The target was the putative pterin-4-alpha-carbinolamine dehydratase of Corynebacterium tapiri.

Target sequence: MPPRLRGMTAEDLGAFEEVDGLLVADFETTDFNQGVKFVVAIGEAADKADHHPDVLLAYNSVTVTLKSHDVDAITSRDHRMARTITELHSAL

Starting nanobody, numbered sequentially along the chain: QVQLVETGGGLVQPGGSLRLSCTASGFTFSDSIMTWYRQAPGKQRELVAVILSINNMTNYTDSVRGRFTISRDNTKNMVYLQMNSLKPEDTAVYYCNVLGNESWGQGTQVTVSS

All structures and binding changes described here came from computational predictions for each variant, and none was measured.

The first mutant, S32N, replaced a serine in the binder's CDR1, which had no assignable contacts because the starting nanobody could not be placed reliably on the target. Predicted affinity following S32N turned out higher. Asn32 only grazed the target's Glu44 and Lys48. Its longer polar side chain may have suited this charged patch, though such light contact hardly explained the gain. This mutant became the parent sequence.

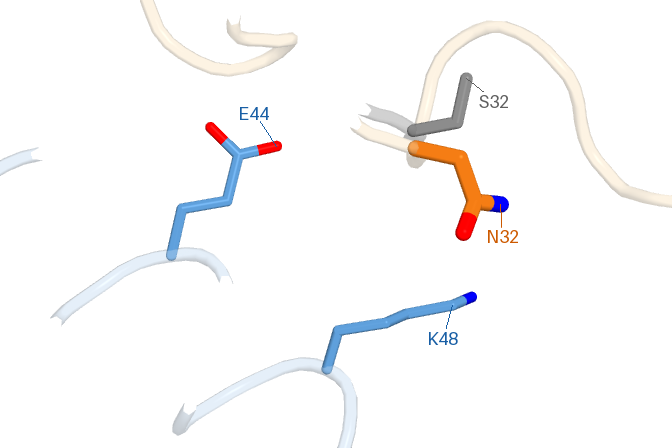
S32N beside the target's Glu44 and Lys48, with the old side chain in gray, the new one in orange and target residues in blue. Here and below, any dashes link polar atoms that lie close in one sampled model; the text follows the consensus of the predictions, so the two can differ.

V50Y+S53F changed CDR2, where Val50 had brushed the target's Leu88 and Ala91, and Ser53 had hydrogen-bonded to its Glu44, partly through the backbone. The pair was predicted to make the binder more potent than the parent sequence. Tyr50 packed against the target's Ala41, Leu88 and Ala91 and hydrogen-bonded to the Leu88 backbone. Phe53 kept the backbone bond and lay against Glu44, while the binder's Asp31 gained a salt bridge to the target's Lys48. The rings probably covered surface that the smaller residues could not reach, although their shares of the gain were not separated. Both were carried forward.

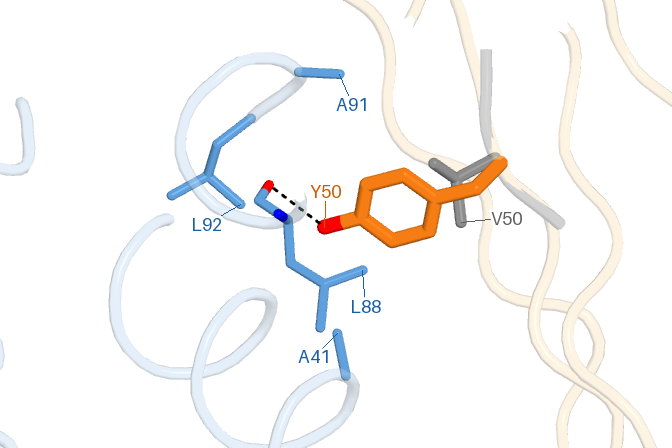
V50Y with the target's Ala41, Leu88, Ala91 and Leu92.

Y50M exchanged the tyrosine lying on the target's Ala41, Leu88 and Ala91 for methionine. Relative to the parent sequence, modelled binding deteriorated sharply. No reliable binding arrangement emerged. Methionine is hydrophobic, but it probably could not stand in for a flat ring and its hydrogen-bonding hydroxyl.

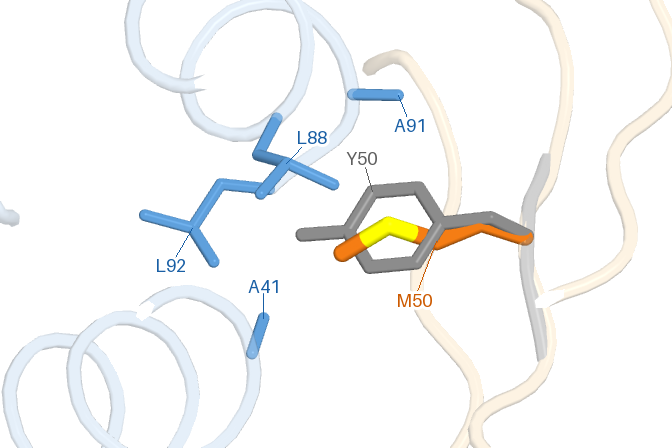
Y50M overlaid on the parent sequence's pose, near the target's Ala41, Leu88, Ala91 and Leu92.

N32D+L52K altered Asn32, which had skimmed the target's Lys48, and CDR2's Leu52, which had rested on its Val40, Ala41 and Glu44. Computed affinity following the pair turned out far lower, and the nanobody could no longer be placed with confidence. Burying a charged lysine against valine and alanine was a plausible cause, but Asp32 might also have contributed.

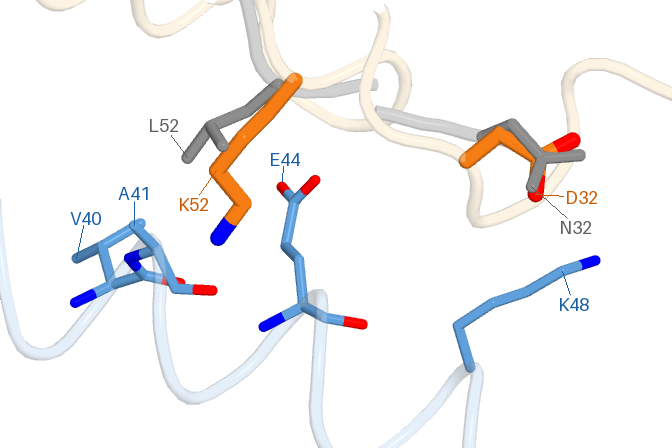
N32D+L52K overlaid on the parent sequence's pose, near the target's Val40, Ala41, Glu44 and Lys48.

N59Q lengthened a CDR2 side chain that had hydrogen-bonded to the target's Lys37 and packed against its Leu92. The replacement was predicted to leave the binder less potent. Gln59 touched both residues but made no hydrogen bond. The binder's Tyr60 and Arg65 also lost their bonds to the backbone of the target's Ala91 and Leu92, respectively. The extra methylene probably misplaced the amide and disturbed the fit around the end of the target chain.

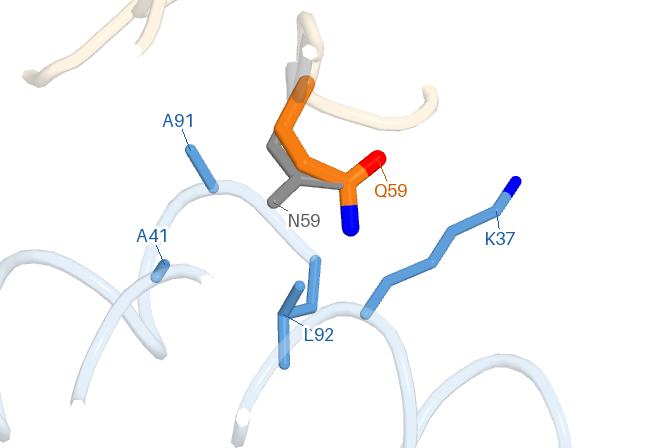
N59Q with the target's Lys37, Ala41, Ala91 and Leu92.

L99H replaced the CDR3 leucine that had sat against the target's Thr84 and Leu88. Against the parent sequence, predicted binding deteriorated. His99 stayed on Thr84 and hydrogen-bonded to the target's Glu87, but left Leu88. Elsewhere, the binder's Asn55 gained a backbone bond to the target's Glu44, while Ile33 lost touch with that glutamate. The new polar contacts apparently did not make up for the lost nonpolar packing.

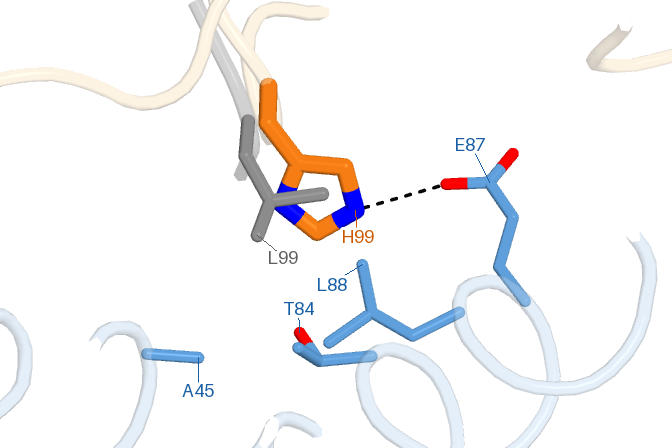
L99H with the target's Ala45, Thr84, Glu87 and Leu88.

I33M changed a CDR1 isoleucine that had packed against the target's Glu44 and Ala45. Predicted affinity following I33M turned out about the same. Met33 touched Glu44 and reached the target's Leu88, while the binder's Leu99 moved from Leu88 to Ala45 and Asp31 lost its salt bridge. The flexible methionine seemed to trade packing partners with Leu99 for no net benefit, and the parent sequence kept Ile33.

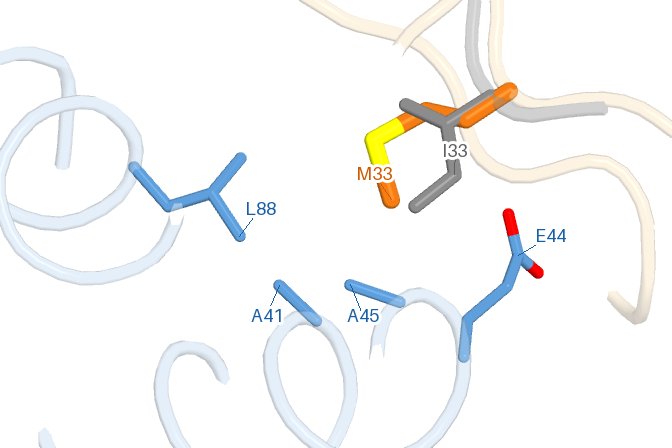
I33M with the target's Ala41, Glu44, Ala45 and Leu88.

D31L put leucine in place of the CDR1 aspartate paired with the target's Lys48. This was expected to render the binder much less potent than the parent sequence. Leu31 made only glancing contact with the lysine, whose charge it could not complement. Since I33M had lost the same salt bridge at no evident cost, placing a hydrophobic group at this polar site may have been part of the penalty.

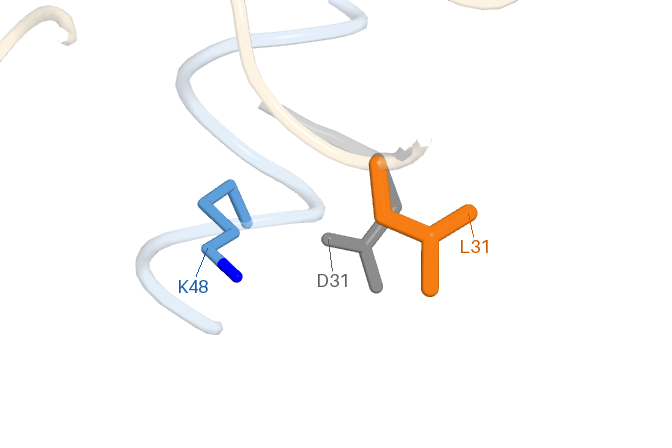
D31L beside the target's Lys48.

M57G removed a CDR2 side chain that had leaned on the target's Lys37 and Val40. Relative to the parent sequence, computed binding improved. Gly57 had no persistent contact with the target, but the binder's Asn55 gained a backbone hydrogen bond to the target's Glu44. Losing the bulk, or gaining glycine's conformational freedom, may have let the loop settle more favorably. M57G joined the parent sequence.

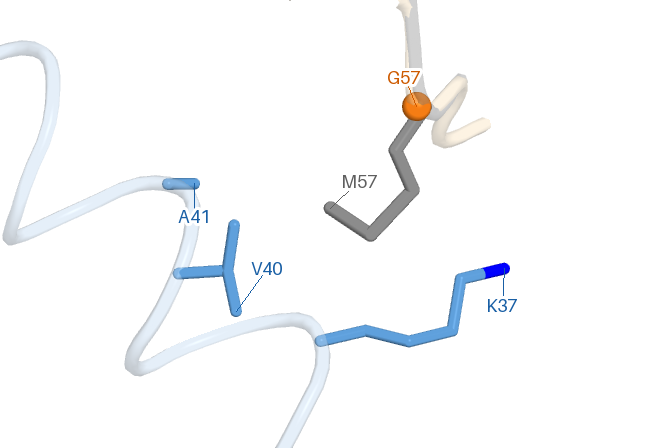
M57G with the target's Lys37, Val40 and Ala41.

Y50F took the hydroxyl from Tyr50, which had covered the target's Ala41, Leu88 and Ala91 and bonded to the Leu88 backbone. Modelled affinity following Y50F turned out lower. Phe50 retained the packing and also reached the target's Leu92, but the hydrogen bond was gone. Together with the larger loss from Y50M, this suggested that both ring and hydroxyl contributed.

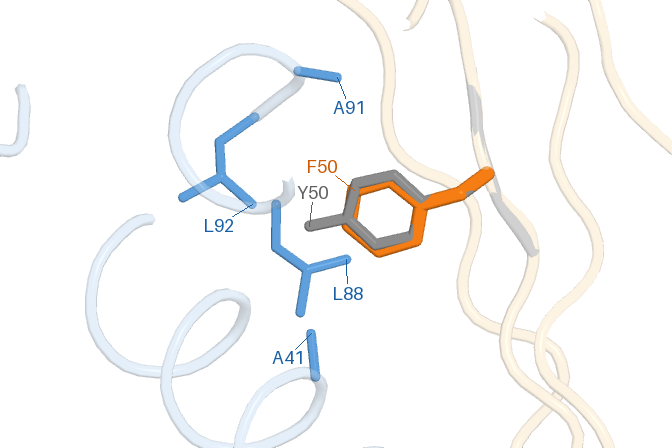
Y50F with the target's Ala41, Leu88, Ala91 and Leu92.

I33F introduced a ring at Ile33, which in the current parent sequence rested on the target's Ala45. The mutant was predicted to be far less potent at binding the target. Phe33 spread over the target's Ala41, Glu44, Ala45 and Leu88, while the binder's Leu99 lost Leu88. The tolerated methionine had also displaced Leu99, so the likelier problem was a rigid, bulky ring crowding the interface despite its wider contact.

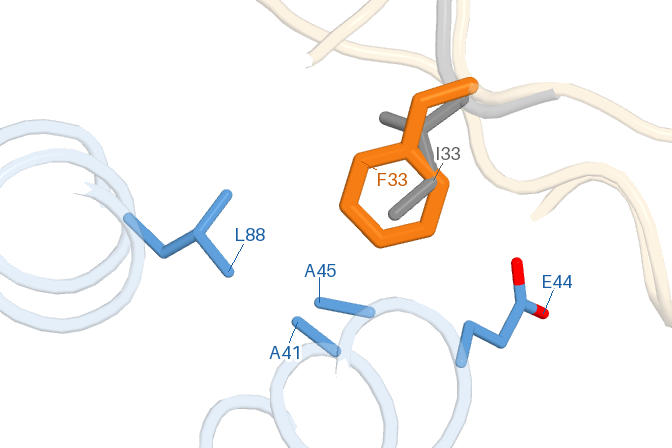
I33F with the target's Ala41, Glu44, Ala45 and Leu88.

N55G replaced the CDR2 asparagine whose backbone had bonded to the target's Glu44. Compared with the parent sequence, predicted binding deteriorated greatly, leaving no dependable model of the complex. Glycine can make the same backbone bond, so that contact alone did not explain the loss. Another glycine so near Gly57 may have made the loop too flexible.

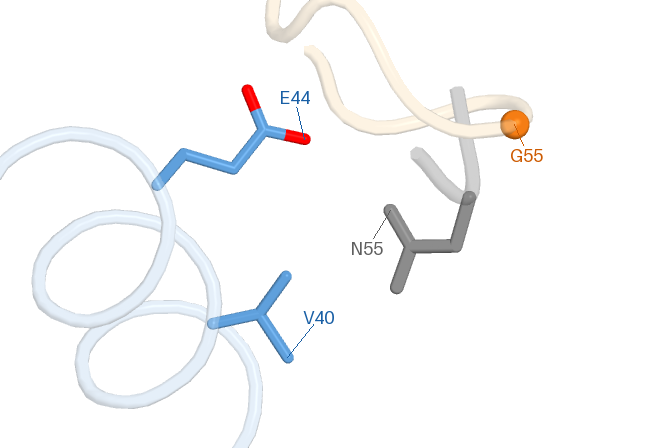
N55G near the target's Val40 and Glu44.

L52F+I54S changed Leu52, which had packed on the target's Val40, Ala41 and Glu44, and its CDR2 neighbor Ile54, which had lain against Glu44 and bonded to it through the backbone. Computed affinity following these replacements turned out lower. The nanobody shifted, with Phe52 on the target's Lys37, Val40 and Ala41 and Ser54 making no lasting contact. The binder's Asn32 and Gln44 gained hydrogen bonds to the target's Lys48 and Arg83, respectively, and Ile33 moved from Ala45 to Ala41. The Asp31 salt bridge disappeared, as did the packing of the binder's Tyr37 on the target's Glu87. Either replacement could have loosened the loop's hold on Glu44.

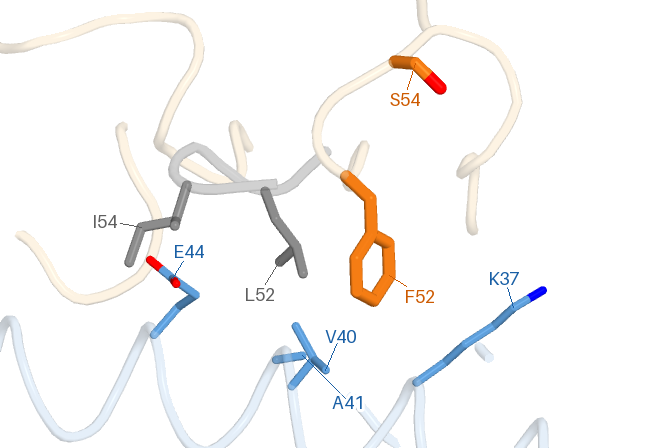
L52F+I54S with the target's Lys37, Val40, Ala41 and Glu44.

I33L+Y50F combined changes to Ile33, which had touched the target's Ala45, and Tyr50, which had packed on Ala41, Leu88 and Ala91 and bonded to the Leu88 backbone. The combination was expected to make the binder far less potent. Phe50 kept only the packing, and Leu33 merely brushed the target's Ala41, Glu44 and Leu88. The binder's Leu99 moved from Leu88 to Ala45, Asn32 bonded to the target's Lys48 as Asp31 let go, and Asn55 lost its bond to Glu44. The drop exceeded that of Y50F alone, suggesting that leucine's different branching fitted poorly, at least alongside Phe50.

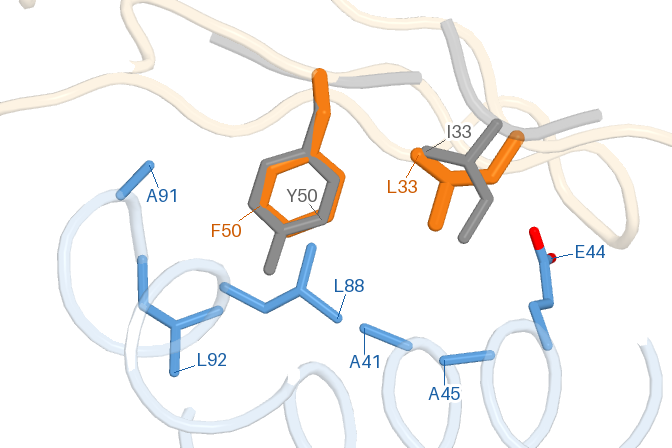
I33L+Y50F with the target's Ala41, Glu44, Ala45, Leu88, Ala91 and Leu92.

I33N+F53E put polar residues at Ile33, which had rested on the target's Ala45, and Phe53, which had packed against and backbone-bonded to its Glu44. Relative to the parent sequence, modelled binding deteriorated severely, and no credible placement was found. Glu53 could have been repelled by Glu44, and Asn33 could have given up nonpolar packing, but the effects were not separable.

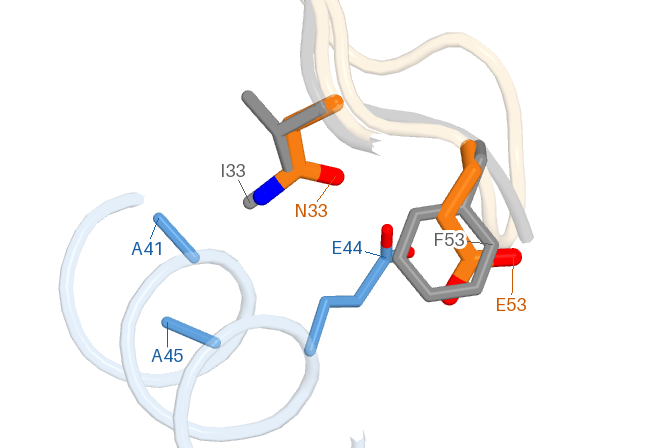
I33N+F53E overlaid on the parent sequence's pose, near the target's Ala41, Glu44 and Ala45.

F53Q+I54T replaced adjacent CDR2 residues that had each packed against the target's Glu44 and bonded to it through the backbone. Predicted affinity following the pair turned out lower. Gln53 preserved both interactions, whereas Thr54 had no stable contact. The binder's Asn55 lost its bond to Glu44, and Asp31 lost its salt bridge. As with L52F+I54S, a smaller polar residue at position 54 may have supported the loop less well, though it was never tested alone.

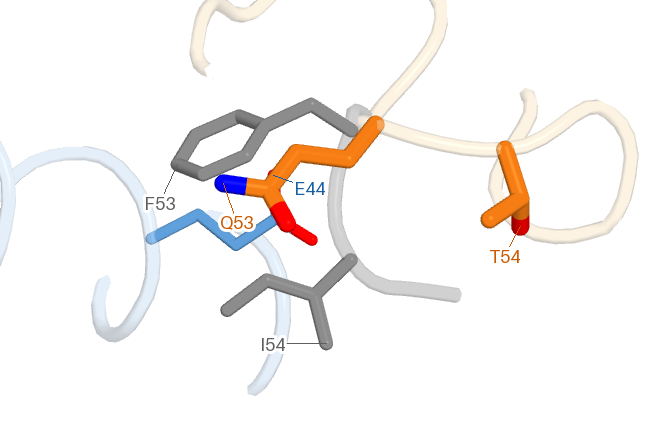
F53Q+I54T beside the target's Glu44.

The best design overall carried S32N+V50Y+S53F+M57G. Its predicted binding was far better than that of the starting nanobody, with moderate confidence in the modelled interface.

Final sequence: QVQLVETGGGLVQPGGSLRLSCTASGFTFSDNIMTWYRQAPGKQRELVAYILFINNGTNYTDSVRGRFTISRDNTKNMVYLQMNSLKPEDTAVYYCNVLGNESWGQGTQVTVSS

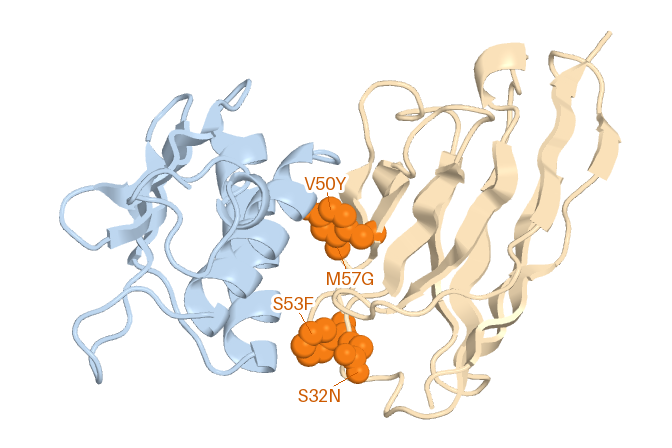
The whole final complex, with the target in pale blue, the binder in pale orange and the side chains that differ from the start as orange spheres.

The predictions favored a binder that covered the target's helical surface with fitted nonpolar side chains and well-placed hydrogen bonds, mostly from CDR2. Binder position 50 called for tyrosine, with its ring on the target's Ala41, Leu88 and Ala91 and its hydroxyl available to the Leu88 backbone. The binder's Leu52, Phe53 and Ile54 packed around the target's Glu44, which took backbone bonds from positions 53 to 55, and the loop fared best with Asn55 and Gly57. Position 33 preferred isoleucine or methionine, and position 99 preferred leucine to histidine.

At the polar edges, the predictions favored the binder's Asp31 opposite the target's Lys48, Asn32 beside it, and the short amide of Asn59 at the target's Lys37. The framework contributed too, with the binder's Tyr37 and Leu47 at the target's Glu87, and Tyr60, Thr61 and Arg65 around its Ala91 and Leu92, although these binder residues were never varied. Replacements to avoid were methionine or phenylalanine at 50, phenylalanine at 33, leucine at 31, glycine at 55 and glutamine at 59. Charged residues at 52 or 53 and small polar ones at 33 or 54 also looked unfavorable, but only on the evidence of paired replacements.